# Fitting a helical minibinder to an EthD family reductase

A protein surface rich in aromatic rings, prolines and methionine offers a binder few strong polar anchors. Nonpolar side chains must match its shape, while nearby backbone groups still need hydrogen-bond partners, whether from water or from the binder. That was the problem posed by this site on an EthD family reductase from a Planctomycetota bacterium, where a helical stretch lies beside a strand.

Target sequence: MFRLTAVYPAADGAKFDWDYYTTKHFDLVREACGPHGLVAAGAVQCVPGPDGSSPPYVAVANIDFESAEKFAAAFPVAAPILMGDIPNFTTIQPIITVGPVHS

Starting binder, a 65-residue minibinder: SLRKELDDFEKELKTAPPKTQREMQEPLNKIQDLYNAAKNAGSEALLRRVKQMFSILAKAWVAAQ

Predicted complex (target, then binder):
């Protein structure tokens, strides 16, 4: 299994529209990636620390593909759509990482 | 011109692809900017070129693993 992780670093004053993200944005994820061996897609809404402090990331998304080859086939189609949709839910620019999943 | 920008950046990606995760973010943003420009120009040929750049990047990412 091969995973793309999108990390949204916390930033003062930055908005993050969770309703849009968990509905419209992830509909686009499933639509664009589904033909290319998509296994799972989801996100963690990161909670404040015990002292109420902001978390280092507001959101962490994982998009799982059957293989690295499936990811590589999906990326040219999905990336422009999904990256282009970011302004609809946040001003935060995500950090993107990919790799094999070990368990 | 947009075509020249695409030609120059594609050559750069092929000859010196990003090697670290830290180096991946700037090319991603640049390719997205070129995609938006090609889309606004209404050129399917330029859009196909930009999709190839995303593919080059994805393959480099996979190979780095």
């Amino acid at each position: 299994m091969f995973r793309l992780t999108a990390v949204y670093p916390a930033a003062d004053g930055a908005k993050f529209d969770w309703d849009y993200y968990t509905t419209k944005h992830f509909d686009l994820v499933r639509e664009a990636c589904g033909p290319h061996g998509l296994v799972a897609a989801g996100a963690v809404q990161c909670v404040p620390g015990p002292d109420g402090s902001s978390p280092p990331y507001v959101a962490v998304a994982n998009i799982d593909f059957e293989s690295a080859e499936k990811f590589a086939a999906a990326f040219p189609v999905a990336a422009p759509i999904l990256m282009g949709d970011i302004p609809n839910f946040t001003t935060i620019q995500p950090i993107i990482t990919v790799g094999p999943v070990h368990s | 011109s947009l075509r020249k920008e695409l030609d120059d950046f594609e050559k750069e990606l092929k000859t010196a692809p990003p090697k670290t995760q830290r180096e991946m973010q700037e090319p991603l943003n640049k390719i997205q900017d070129l995609y938006n420009a090609a889309k606004n120009a209404g050129s399917e040929a330029l859009l196909r070129r930009v999709k190839q750049m995303f593919s080059i990047l994805a393959k480099a990412w996979v190979a780095a693993q």

The binder met the site mainly through its second and third helices. Each round made one replacement in the baseline, the best design up to that point. All structures and outcomes here come from computation, and no affinity was measured.

## The binder's C-terminal end

Round 1 made Q65R at the binder's last residue, where glutamine lay against the target's Phe2 and Pro100. The predicted effect was strongly negative, and no reliable binding pose emerged. A charged group may have suited those nonpolar neighbours poorly, though that remained a guess without a structure to trust.

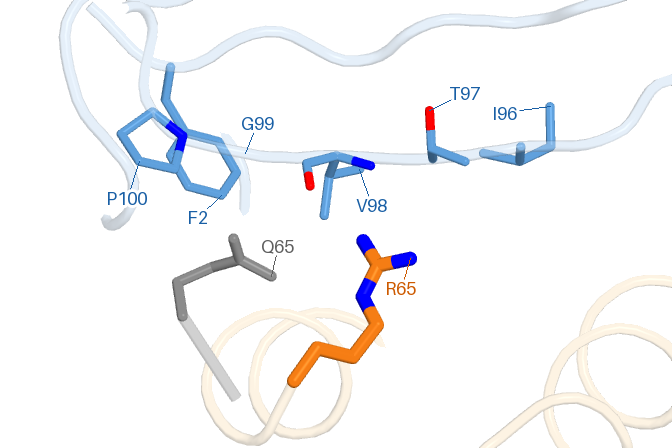
Q65R overlaid on the baseline pose near target Phe2 and Pro100, with the old side chain in gray, the new one in orange and target residues in blue. Here and below, any dashes link polar atoms that lie close in one sampled model; some don't hold up in repeat predictions, and the text doesn't count them.

Round 2 tried V62W on helix 3, where valine rested on the target's Ala68 and Phe71. Predicted binding was much weaker, and the binder could not be placed with confidence. Tryptophan's double ring probably needed more room than this spot offered.

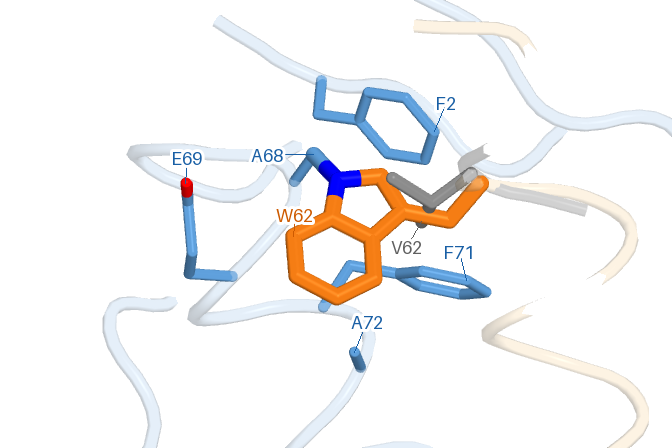
V62W beside target Ala68, Glu69, Phe71 and Ala72.

## Helix 2 along Pro80, Met83 and Gln93

The binder's Gln32 touched the target's Pro80 and Met83 and formed a hydrogen bond to the Pro80 backbone. Round 3 replaced it through Q32N, and the variant scored below the baseline. Asparagine kept only the Met83 contact. It carries the same amide on a chain one carbon shorter, apparently too short to reach Pro80.

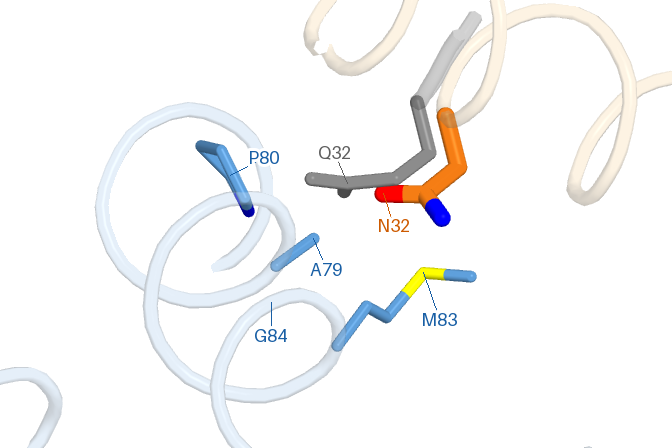
Q32N with target Pro80 and Met83.

In round 4, N29F replaced an asparagine that was hydrogen-bonded to the target's Gln93. The modelled interaction got stronger, and this design became the baseline. Phenylalanine gave up the hydrogen bond but lay across Met83, Gln93 and Pro94. Covering methionine and proline with a broad nonpolar ring was likely worth more than a polar bond that water could also supply.

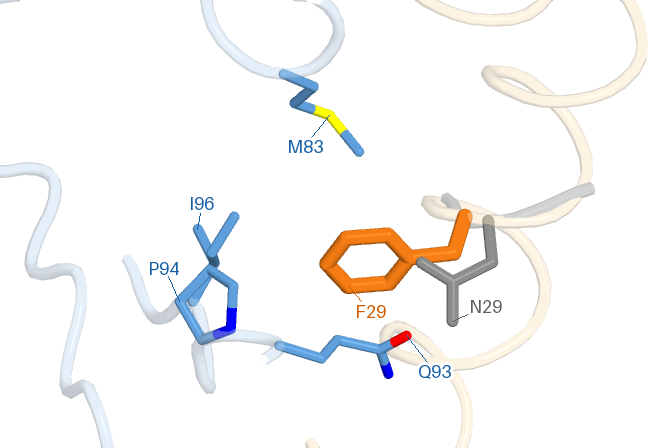
N29F among target Met83, Gln93, Pro94 and Ile96.

Round 5 exchanged that ring, with its contacts to Met83, Gln93 and Pro94, for valine in F29V. The predicted effect was negative. Valine reached only Gln93, and the binder's Leu28 also lost touch with Met83. Being nonpolar did not seem sufficient here without the size to span the patch.

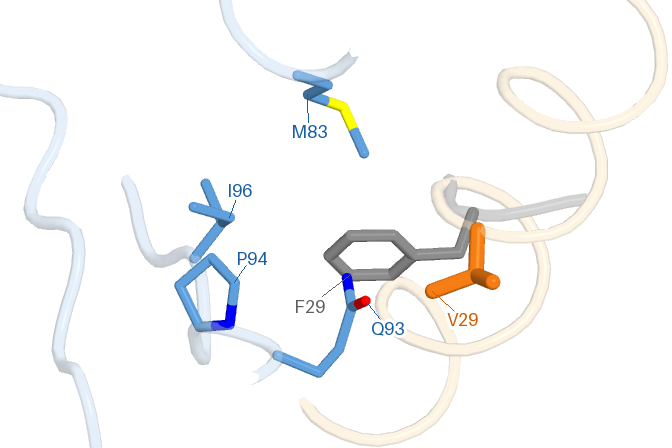
F29V facing target Met83, Gln93 and Pro94.

Round 6 turned to Y35R, at a tyrosine whose only partner was the target's Pro80. Predicted binding was essentially unchanged, so the baseline stayed. Arginine also leaned on Pro80, presumably through the hydrocarbon part of its chain, while elsewhere the binder's Trp61 lost its contact with Phe71.

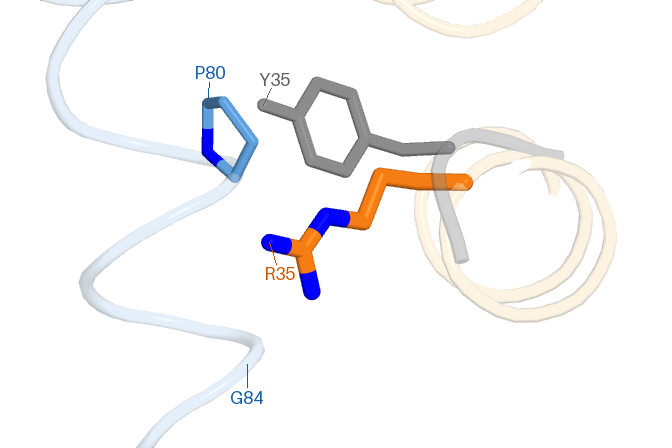
Y35R near target Pro80 and Gly84.

## Side chains facing the target's helices and adjoining loop

With V62F, round 7 revisited the valine that sat on the target's Ala68 and Phe71. The variant scored far below the baseline. Phenylalanine touched Ala68 and Glu69 but no longer Phe71, although the binder's Phe29 picked up Ile96. As with tryptophan, the ring seemed too large to settle where valine had.

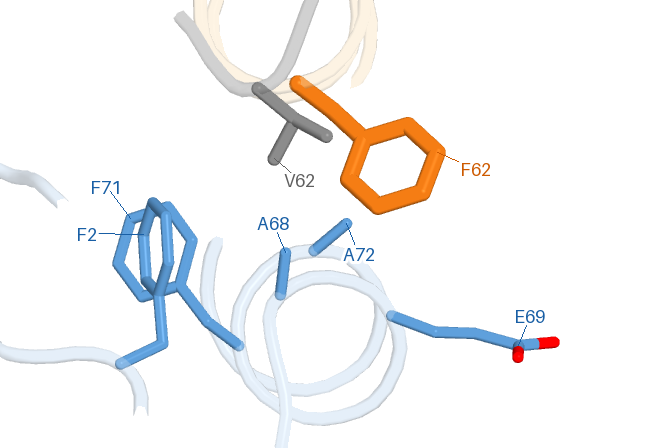
V62F alongside target Ala68, Glu69 and Phe71.

Round 8 applied F29Q to the ring covering the target's Met83, Gln93 and Pro94. This was predicted to destabilize the complex severely, and it yielded no dependable pose. A polar amide was probably a poor cover for that patch, though this did not explain why glutamine fared so badly where the similar asparagine had been tolerated.

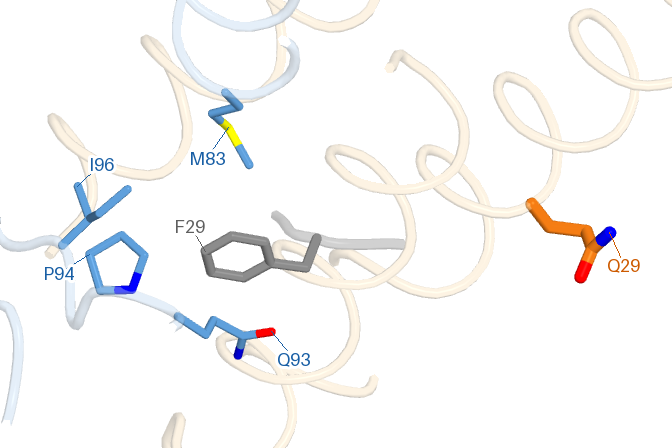
F29Q superimposed on the baseline pose, with target Met83, Gln93 and Pro94.

The binder's Leu28 nestled among the target's Phe75, Met83 and Ile96, and round 9 replaced it through L28N. The modelled interaction got much weaker, leaving the binder's position uncertain. Asparagine resembles leucine in outline, but burying its amide among hydrophobic side chains would cost hydration and offer little in return.

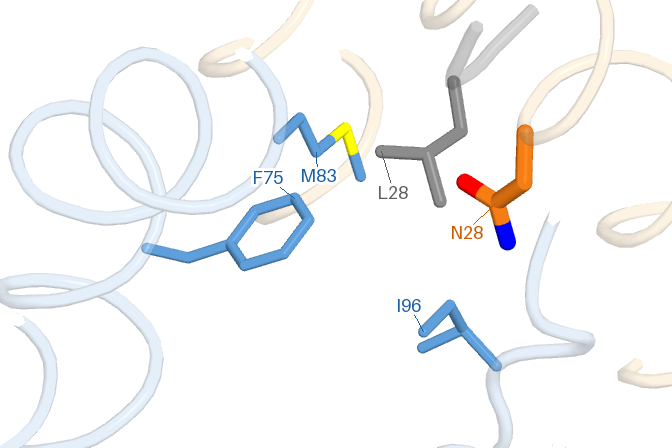
L28N with target Phe75, Met83 and Ile96.

Round 10 tested V62M, again in place of the valine against the target's Ala68 and Phe71. Predicted binding was weaker, though by less than with either aromatic residue. Methionine touched Ala68 and Ala72 and missed Phe71. Its flexibility may have eased the crowding without reproducing valine's compact fit.

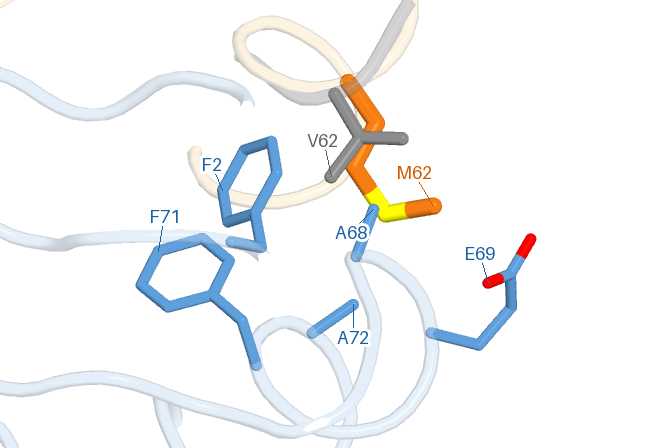
V62M next to target Ala68, Phe71 and Ala72.

In round 11, F54P replaced a helix 3 phenylalanine that spread over the target's Phe75, Pro76, Ala79 and Pro80. The predicted effect was sharply negative, with no credible pose for the complex. Proline removed a broad packing surface and, lacking a backbone NH, could also have distorted the helix. This round could not separate the two effects.

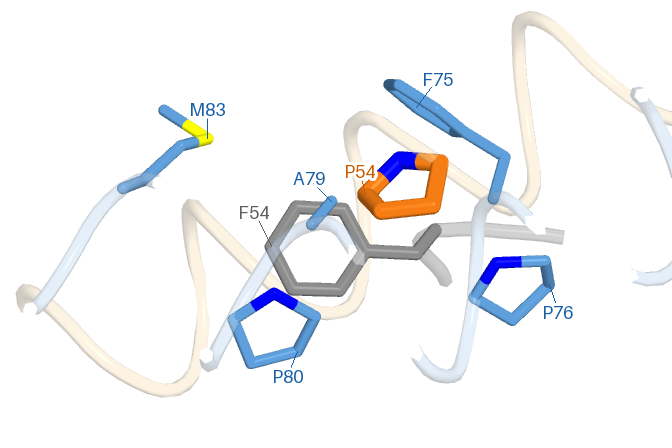
F54P opposite target Phe75, Pro76, Ala79 and Pro80.

Round 12 brought L28T to the leucine between the target's Phe75, Met83 and Ile96. The design scored below the baseline. Threonine held on to Met83 alone, while the binder's Phe29 gained a contact with Ile96. Like asparagine, threonine is smaller and more polar than leucine, although its methyl group may have softened the loss.

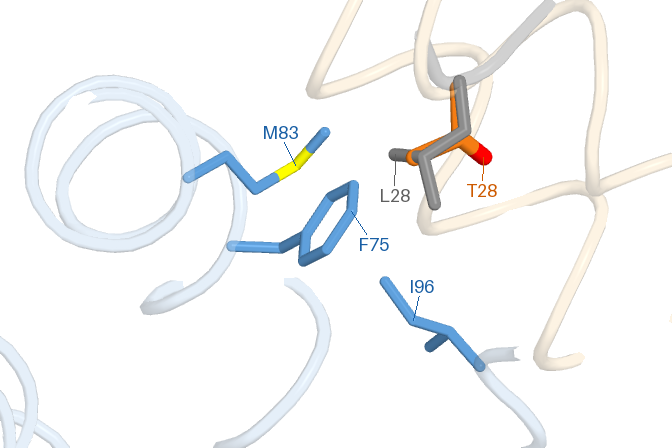
L28T near target Phe75, Met83 and Ile96.

Round 13 used F54W to enlarge the ring lying on the target's Phe75, Pro76, Ala79 and Pro80. The replacement was predicted to destabilize the complex. Tryptophan kept all of those partners and added Met83, so the contacts alone did not account for the result. The larger ring may have fitted less comfortably despite touching more.

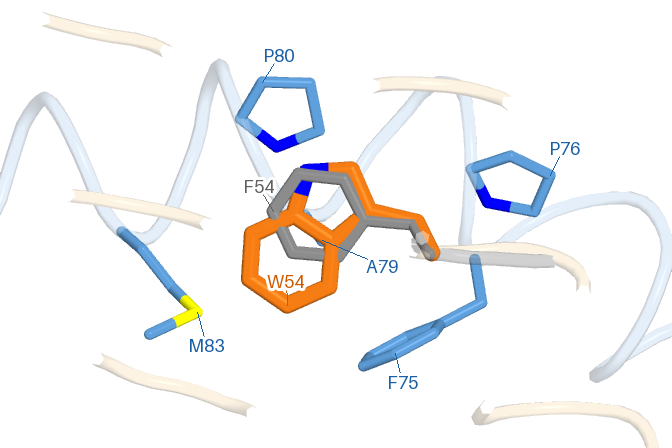
F54W over target Phe75, Pro76, Ala79, Pro80 and Met83.

Y35F, in round 14, removed the hydroxyl from the tyrosine resting on the target's Pro80. The variant scored about level with the baseline and was not carried forward. Phenylalanine kept the Pro80 contact. Together with the arginine result, this suggested that neither the hydroxyl nor the ring was essential there.

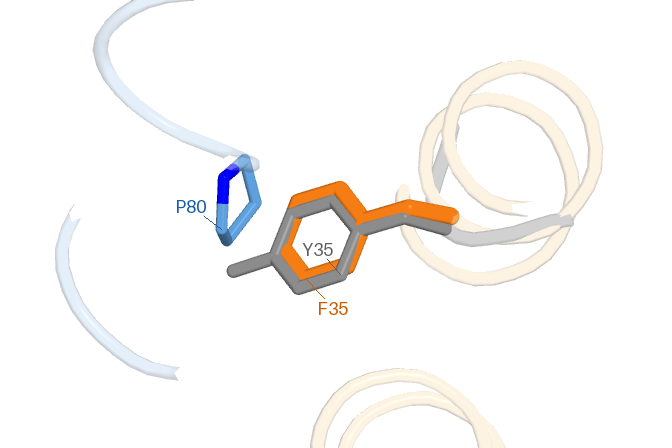
Y35F beside target Pro80.

## Positions near the target's strand

Round 15 introduced F29R where phenylalanine spanned the target's Met83, Gln93 and Pro94. Predicted binding was far weaker, and no trustworthy arrangement of the two proteins was found. Arginine had ample length, but its charge likely clashed with the nonpolar character of the methionine and proline.

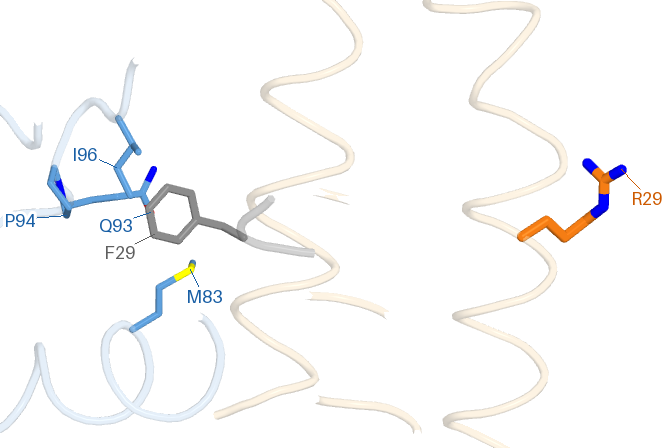
F29R laid over the baseline pose by target Met83, Gln93 and Pro94.

The binder's Trp61 pressed against the target's Phe71, Phe75, Ile96 and Val98. Round 16 made the replacement W61M, and the modelled interaction got much stronger, making this the new baseline. Methionine retained Phe71, Phe75 and Val98 but not Ile96, and the binder's Gln25 gained a contact with Ile95. A slimmer, flexible side chain may have fitted this hydrophobic cluster better and let the binder settle against the strand, although the contacts changed little for so large an effect.

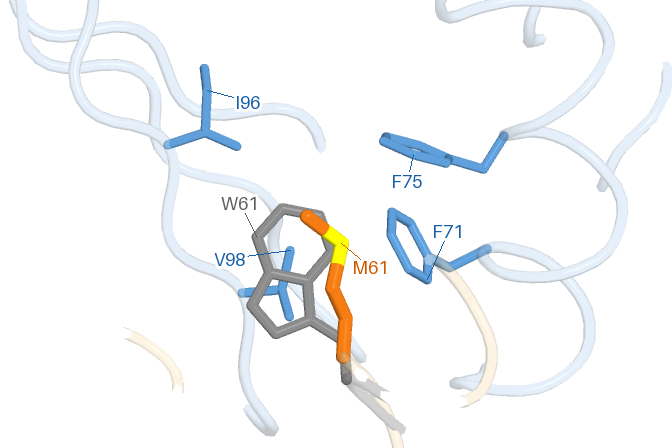
W61M amid target Phe71, Phe75, Ile96 and Val98.

Round 17 kept Met61 and applied F29N, putting the original asparagine in place of the ring on the target's Met83, Gln93 and Pro94. The predicted effect was negative. The hydrogen bond to Gln93 returned, but the packing on Met83 and Pro94 vanished, as did the contact between the binder's Gln25 and Ile95. The ring's broader coverage thus appeared useful with either residue at position 61.

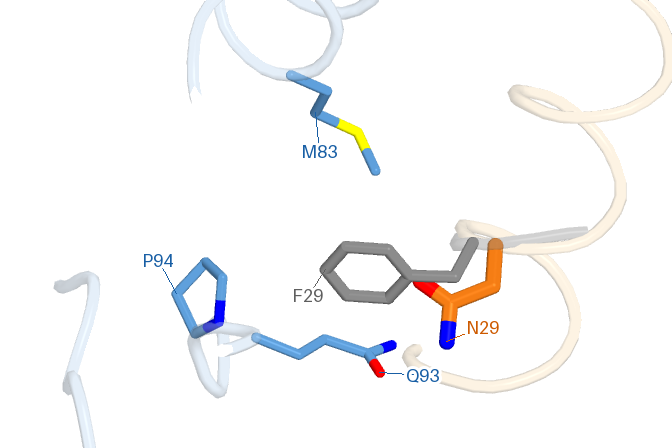
F29N with target Met83, Gln93 and Pro94.

## What the site asks of a binder

The best design came from round 16 and carried N29F and W61M. It scored far above the starting binder, and its interface was predicted with confidence.

Final binder sequence: SLRKELDDFEKELKTAPPKTQREMQEPLFKIQDLYNAAKNAGSEALLRRVKQMFSILAKAMVAAQ

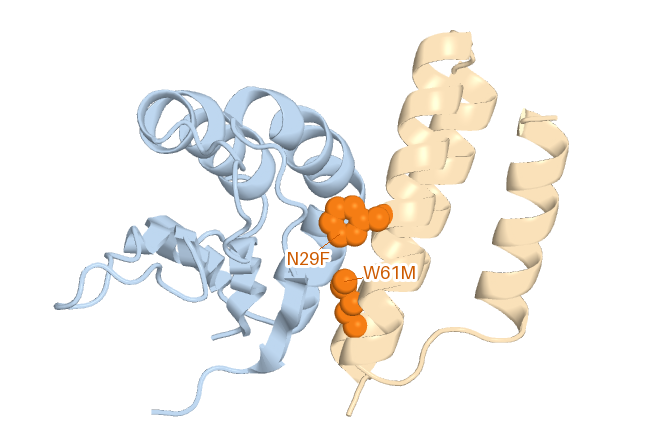
The final complex, with the target in pale blue, the binder in pale orange and the side chains that differ from the start as orange spheres.

The predictions favored a hydrophobic core with carefully sized side chains. On helix 2, that meant leucine at binder position 28, against the target's Phe75, Met83 and Ile96, and phenylalanine at 29, across Met83, Gln93 and Pro94. On helix 3, it meant phenylalanine at 54 over the stretch from Phe75 to Pro80, flexible methionine at 61 against Phe71, Phe75 and Val98, and compact valine at 62 beside Phe2, Ala68 and Phe71.

Around this core, the binder's glutamines formed hydrogen bonds to the target's backbone in the final model: Gln21 to Val98, Gln25 to Ile96 and Gln32 to Pro80. Only Gln32 was varied, and the predictions preferred its reach to that of asparagine. Position 35 was permissive, accepting tyrosine, phenylalanine or arginine.

The predictions argued against smaller or polar residues at 28 and 29, arginine at 29 or 65, proline at 54, and extra bulk at 54, 61 or 62. In these models, a side chain that fitted its patch mattered more than one that simply touched more of the target.